Student: The target is a bacterial outer membrane protein assembly factor BamE domain-containing protein: MRKIWCLFLALTLWGCVTYGRDFGTTPVKNIQPNVTTQKEIFGYFGEPVRKGLDSGNETWTYSYHTYQIGQLVDSKELYVVFNKDGTVRSYSFTSK

The starting nanobody, numbered sequentially, is: EVQLVESGGGLVQAGGSLRLSCVASGITISNDLMAWYRQPPGNERDWVATIDDDRTFYADSVKGRFTVSRDNAKNTLYLQMNSLEPEDTATYYCWDWDRDIWGQGTLVTVSS

In silico complex, binder last:
């Protein structure tokens, strides 16, 4: 990720605008369906920005977006669905 | 009683370093998932770092600058903060996930 343009925005008094909550992306490769637990997901990424249900299965959403001069410059989203036993059922990760 | 007490906050110039401590009493934290959170002035609490056993995890904004660690003999959680930026200004809290216990926080102010 390049951070140089956020320094320019600080000079213009507008700065970078962020939405959501920052989370670390390195542990995404460690998620193993049917093995990784909900506690481990919390350890990896912290508190999700949103919790929900998908047909009775708990879901956690992680989302963070950065805009510079009204333009999206960084984006990451992680969506995790849990099995009833608290292990990961599935996940999807998207980044720009 | 059971409590977590943070210390080590203060005023520091940008580029500087601080080490925060979180001392636990009434419980043993060695087997717990422990986390650092921060609340910037006028904003929500944000996750900073987690330690679980020997594994550590960080928000991308602090990765490479902050290090979470634990000294089980002293029942103490640490956060080493290097290359501090004004955006790191916040009240920092330690949190025990297993017991759902928060400390009262320690203020860190980073001046430019």

Tutor: Every structure and binding outcome here is a computed prediction, untested by experiment.

Student: Should the nanobody mutant with tyrosine 58 to threonine, alanine 59 to histidine and tryptophan 97 to valine go into affinity maturation?

Tutor: No; it is predicted to undermine binding severely. In CDR2, Tyr58 only grazes target Gly24, and Ala59 rests on target Asp22. In CDR3, Trp97 lies against target Lys39 and Phe42. Valine offers much less surface, but the mutant has no reliable pose, so the blame cannot be divided.

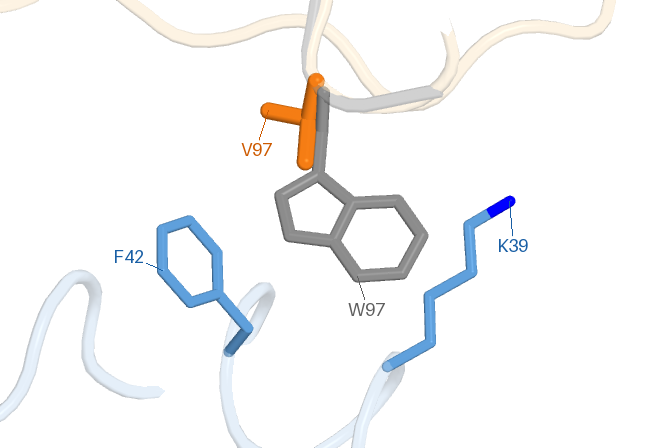
Tryptophan 97 to valine, overlaid on the earlier pose, with the old side chain gray, the new one orange and target Lys39 and Phe42 blue. Throughout, dashed lines are the polar contacts of just the one model drawn; the text follows the consensus of the predictions, so the two can differ.

Student: Tell me if threonine 50 to asparagine, arginine 55 to tryptophan and tryptophan 97 to phenylalanine compromise binding.

Tutor: Yes, predicted binding is badly compromised, with no dependable pose. In CDR2, Thr50 hydrogen-bonds to the target's Gly43 backbone, while Arg55 forms a salt bridge with target Glu40 and a hydrogen bond with Tyr44. Tryptophan cannot replace that charge, though any of these edits could be responsible.

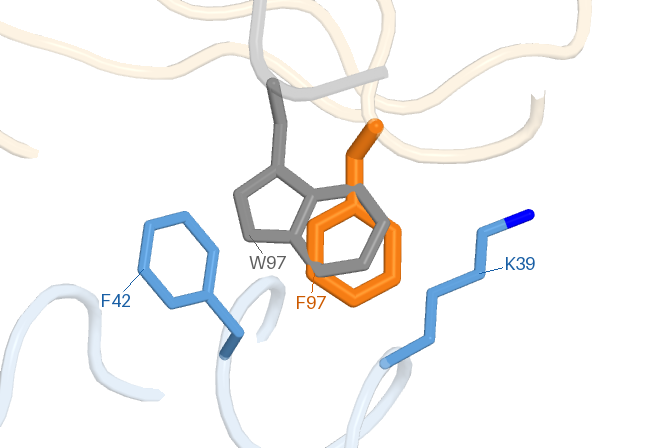
Tryptophan 97 to phenylalanine beside target Lys39 and Phe42.

Student: True or false: tyrosine 58 to arginine with tryptophan 97 to tyrosine changes binding very little.

Tutor: False; predicted binding improves, and this becomes the working design. Arg58 still only brushes target Gly24, and Tyr97 keeps an aromatic face against target Lys39 and Phe42. Such similar contacts leave the gain unexplained.

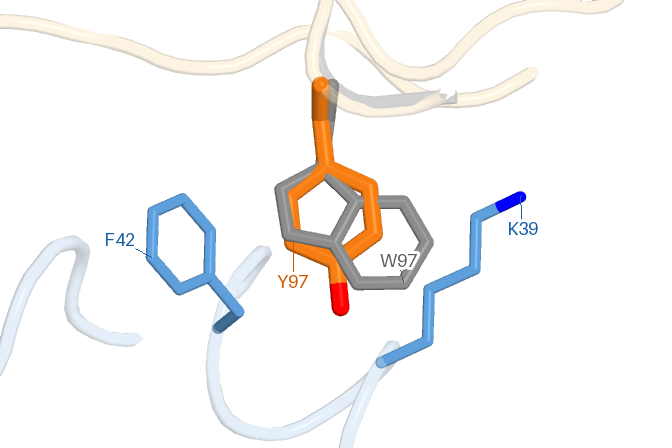
Tryptophan 97 to tyrosine beside target Lys39 and Phe42.

Student: Is binding enhanced by leucine 33 to phenylalanine with tyrosine 97 to phenylalanine?

Tutor: No, it is greatly diminished in the prediction, and no trustworthy pose emerges. Leu33, in CDR1, shares target Lys39 with Tyr97. Adding a ring at one position and removing a hydroxyl at the other may disturb their joint fit.

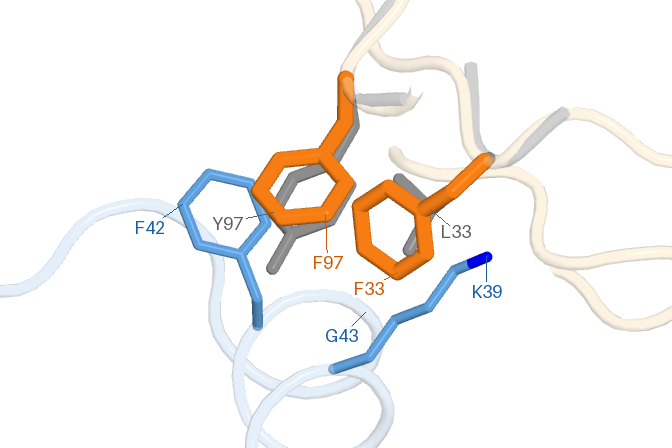
Leucine 33 to phenylalanine and tyrosine 97 to phenylalanine, overlaid on the earlier pose near target Lys39, Phe42 and Gly43.

Student: Do threonine 50 to glycine, alanine 59 to isoleucine and tyrosine 97 to tryptophan reduce binding?

Tutor: No, they greatly increase predicted binding, and the working design takes all three. Gly50 gives up threonine's contact with target Gly43, which the binder's Leu33 now reaches. Ile59 extends from target Asp22 to Phe23, Trp97 keeps the same partners, and binder Asp46 gains a salt bridge with target Arg21. Removing threonine may let the surfaces settle closer, but that edit is not isolated.

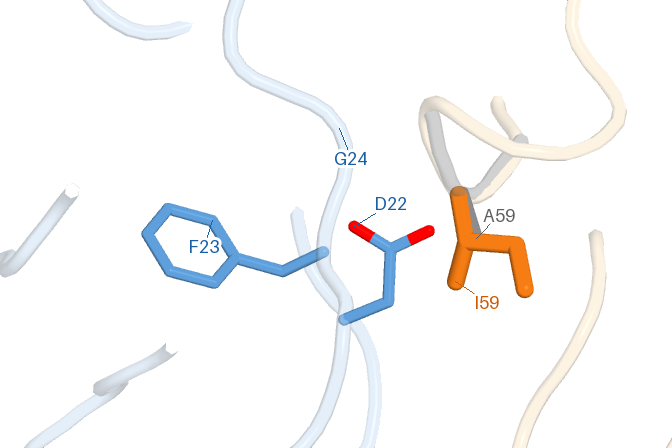
Alanine 59 to isoleucine beside target Asp22, Phe23 and Gly24.

Student: Does the mutant with leucine 33 to methionine and tryptophan 97 to asparagine lose affinity?

Tutor: Yes, much of the predicted affinity is lost, along with any credible pose. Flexible methionine replaces the leucine against target Lys39 and Gly43, and small, polar asparagine replaces the ring against Lys39 and Phe42. Either could loosen this patch.

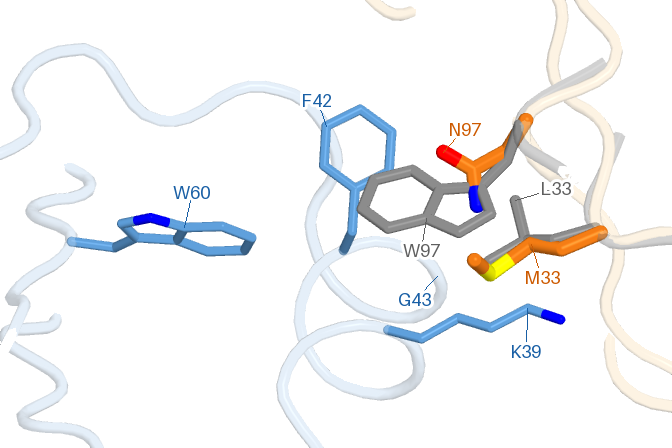
Leucine 33 to methionine and tryptophan 97 to asparagine, overlaid on the earlier pose near target Lys39, Phe42 and Gly43.

Student: Should leucine 33 to phenylalanine, alone, go into affinity maturation?

Tutor: No; it is expected to undermine binding sharply, leaving no convincing pose. Leucine fits against target Lys39 and Gly43, where a rigid ring is probably too bulky. This edit could also account for the loss when it was paired with Phe97.

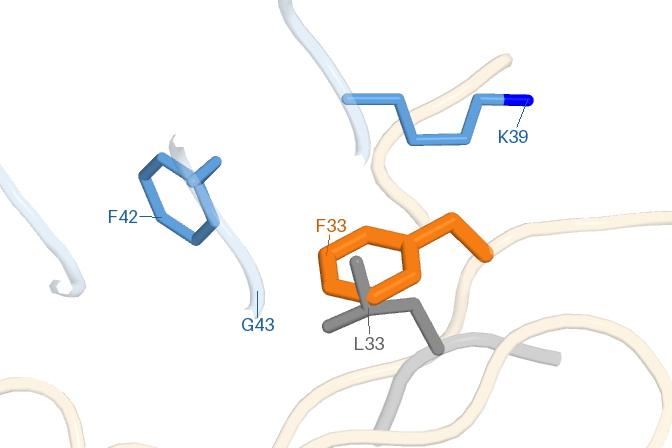
Leucine 33 to phenylalanine beside target Lys39, Phe42 and Gly43.

Student: Tell me if arginine 55 to glutamate with phenylalanine 57 to methionine compromises binding.

Tutor: Yes, modelled binding suffers heavily. Glu55 loses the salt bridge to target Glu40, which now shares its charge, and only skims Tyr44 instead of hydrogen-bonding to it. Nearby in CDR2, Phe57 covers target Pro27, Gly43 and Tyr44, whereas methionine misses Gly43. Both changes plausibly contribute.

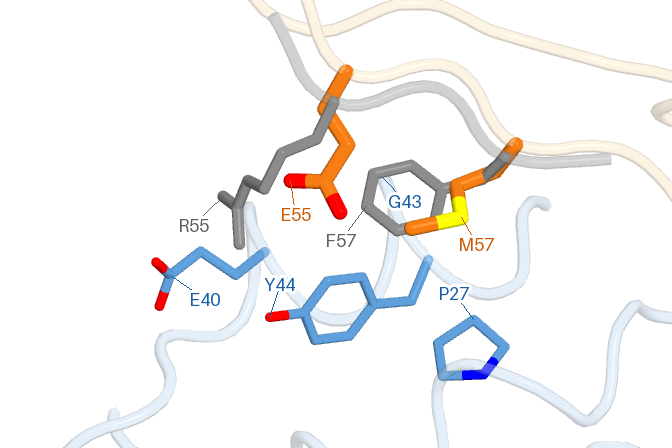
Arginine 55 to glutamate and phenylalanine 57 to methionine beside target Pro27, Glu40, Gly43 and Tyr44.

Student: True or false: leucine 33 to isoleucine with arginine 55 to lysine changes binding very little.

Tutor: False; predicted binding deteriorates. Ile33 keeps target Lys39 but loses Gly43, and Lys55 makes no lasting contact. Positive charge alone seems insufficient: arginine's longer reach and broad tip may be what engage target Glu40 and Tyr44 together. Either edit could explain the drop.

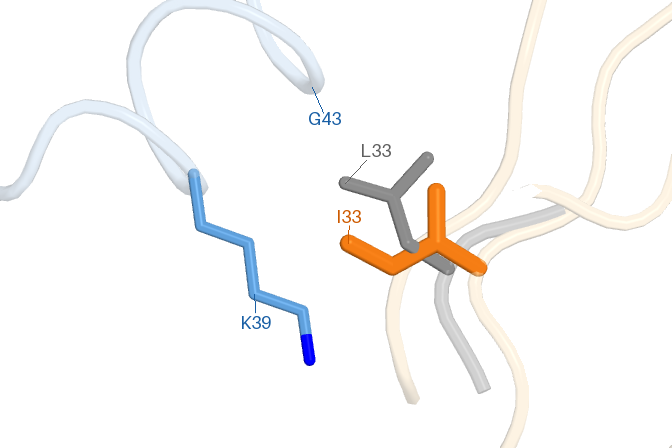
Leucine 33 to isoleucine beside target Lys39 and Gly43.

Student: Is binding enhanced by tryptophan 97 to lysine?

Tutor: No, predicted binding is drastically diminished, with no reliable pose. The edit removes the ring against target Lys39 and Phe42 and brings positive charge toward Lys39, so lost packing and repulsion are both likely.

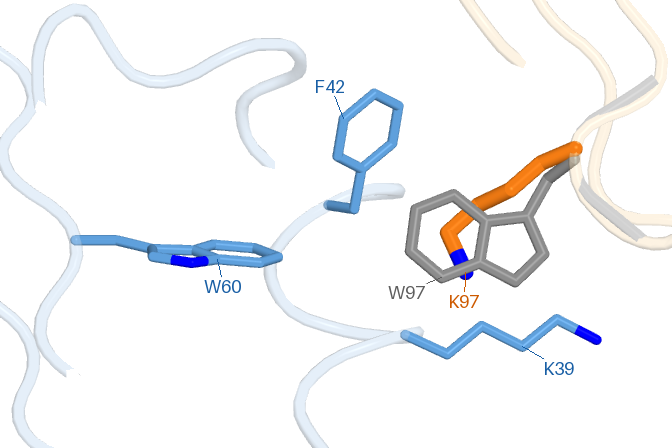
Tryptophan 97 to lysine, overlaid on the earlier pose near target Lys39, Phe42 and Trp60.

Student: Does leucine 33 to alanine reduce binding?

Tutor: Yes, it reduces predicted binding, though less than phenylalanine does. Alanine scarcely reaches target Lys39 and loses Gly43. Underfilling this space seems more tolerable than overfilling it.

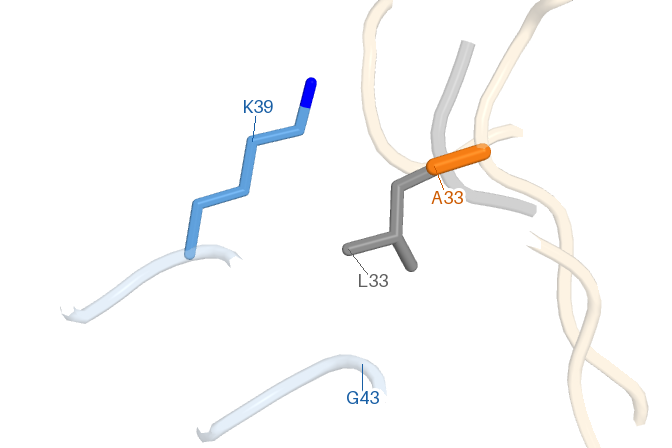
Leucine 33 to alanine beside target Lys39 and Gly43.

Student: Does the mutant with leucine 33 to aspartate, tryptophan 95 to tyrosine and tryptophan 97 to tyrosine lose affinity?

Tutor: Yes, computed affinity falls steeply, and the pose is uncertain. Aspartate might seem a match for target Lys39, but it removes leucine's nonpolar packing. Meanwhile, both CDR3 rings against target Phe42 shrink. Their separate effects are unknown here.

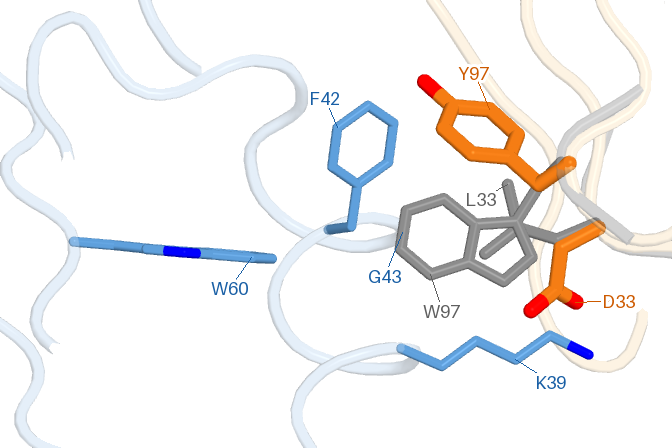
Leucine 33 to aspartate and tryptophan 97 to tyrosine, overlaid on the earlier pose near target Lys39, Phe42 and Gly43.

Student: Should phenylalanine 57 to leucine go into affinity maturation?

Tutor: No; it is predicted to weaken binding greatly. Leu57 leaves target Pro27, Gly43 and Tyr44 for Phe45. The binder's Ile59 loses target Phe23, and its Asp60 loses target Gly24 and the Thr25 backbone. New contacts with target Phe42 and Glu47 do not compensate. The ring apparently holds the whole nanobody in register.

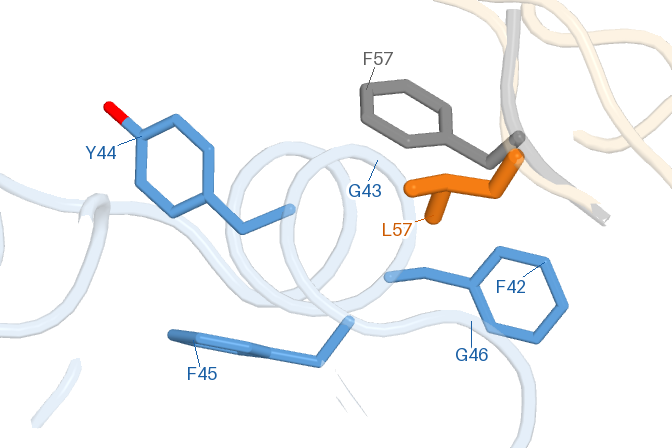
Phenylalanine 57 to leucine, with the old binder overlaid on the new pose near target Gly43, Tyr44 and Phe45.

Student: Tell me if tryptophan 97 to isoleucine compromises binding.

Tutor: Yes, severely in the prediction. Ile97 still touches target Phe42 but loses Lys39, and binder Leu33 slips off target Gly43. Hydrophobicity alone seems inadequate; a flat ring probably suits lysine's long side chain better.

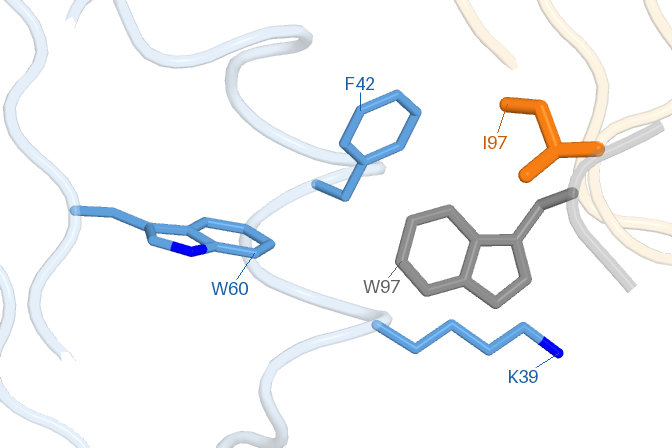
Tryptophan 97 to isoleucine beside target Lys39, Phe42 and Trp60.

Student: True or false: compared with the working design, isoleucine 59 to alanine changes binding very little.

Tutor: False; modelled binding deteriorates. Alanine still touches target Asp22 and Phe23, and binder Leu33 even gains target Phe42, so the contacts do not explain it. Isoleucine may simply fill the space better, and this reversal suggests it contributed to the earlier gain.

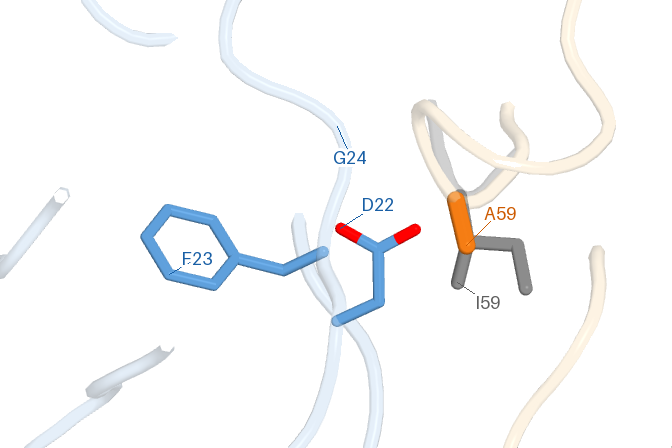
Isoleucine 59 to alanine beside target Asp22, Phe23 and Gly24.

Student: Is binding enhanced by phenylalanine 57 to leucine, tryptophan 95 to glutamine and aspartate 98 to threonine?

Tutor: No, predicted binding is strongly diminished, without a dependable pose. Gln95 removes a ring from target Phe42, and Thr98 removes CDR3's salt bridge to target Lys39. Since Leu57 is damaging alone, neither can be judged separately.

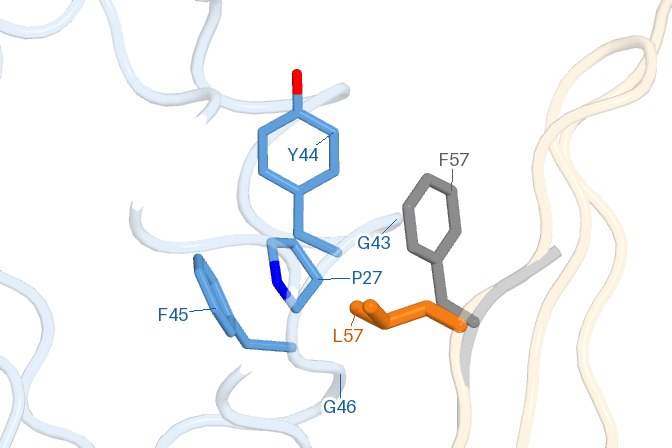
Phenylalanine 57 to leucine, overlaid on the earlier pose near target Pro27, Gly43 and Tyr44.

Student: Does phenylalanine 57 to isoleucine with isoleucine 59 to leucine reduce binding?

Tutor: Yes, it greatly reduces computed binding, and no pose is convincing. The ring over target Pro27, Gly43 and Tyr44 disappears again, which may be enough, although Leu59 could also fit Asp22 and Phe23 differently.

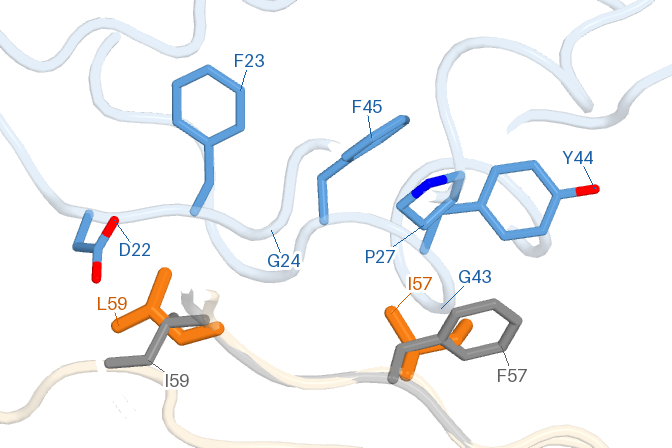
Phenylalanine 57 to isoleucine and isoleucine 59 to leucine, overlaid on the earlier pose near target Asp22, Phe23, Pro27 and Tyr44.

Student: Does the tryptophan 97 to tyrosine mutant lose affinity?

Tutor: No, it gains predicted affinity and becomes the working design. Both rings lie against target Lys39 and Phe42, so the contacts give no clear reason, but here the gain belongs to tyrosine alone.

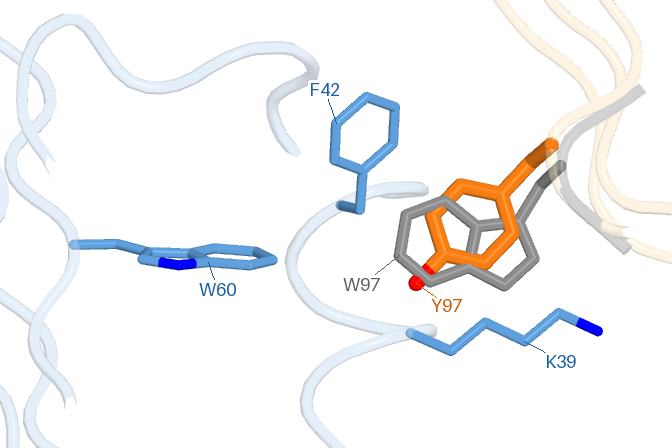
Tryptophan 97 to tyrosine beside target Lys39, Phe42 and Trp60.

Student: Which design is best overall?

Tutor: That last mutant, carrying Gly50, Arg58, Ile59 and Tyr97. It is predicted to bind far better than the start, with a confidently modelled interface. Its sequence is: EVQLVESGGGLVQAGGSLRLSCVASGITISNDLMAWYRQPPGNERDWVAGIDDDRTFRIDSVKGRFTVSRDNAKNTLYLQMNSLEPEDTATYYCWDYDRDIWGQGTLVTVSS

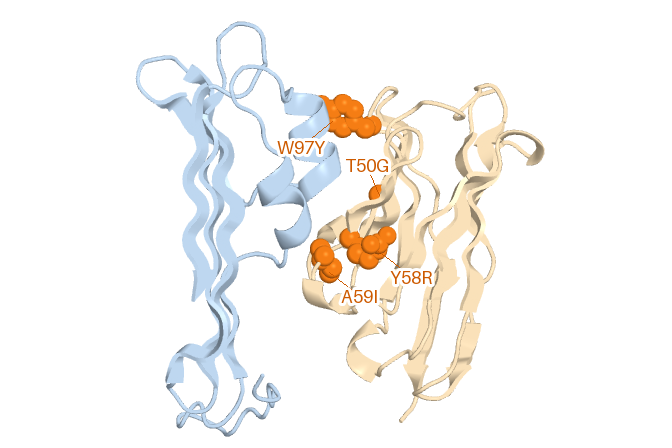
The final complex, with the target pale blue, the binder pale orange and side chains differing from the start as orange spheres.

Student: What does this target want from a binder?

Tutor: Around target Lys39, Phe42 and Gly43, the predictions favor a medium-sized leucine at binder position 33 and an aromatic ring at 97, tyrosine over tryptophan. Trp95 and Asp98 support that patch, though neither is changed alone.

In CDR2, they favor Arg55 for target Glu40 and Tyr44, Phe57 over Pro27, Gly43 and Tyr44, and Ile59 against Asp22 and Phe23. Gly50 and Arg58 arrive only alongside other edits, so their value is uncertain.

The unedited framework also carries the interface. Binder Asp60, Ser61 and Lys63 hydrogen-bond to target Asp22, Thr25 and Thr26, Asp60 pairs with target Lys76, and binder Trp47 lies on target Phe45 and Gly46.

The predictions argue against a bulky ring or a tiny side chain at 33, shrinking 59 to alanine, and giving up the ring at 57 or 97. Replacing Arg55 looks risky too, even with lysine.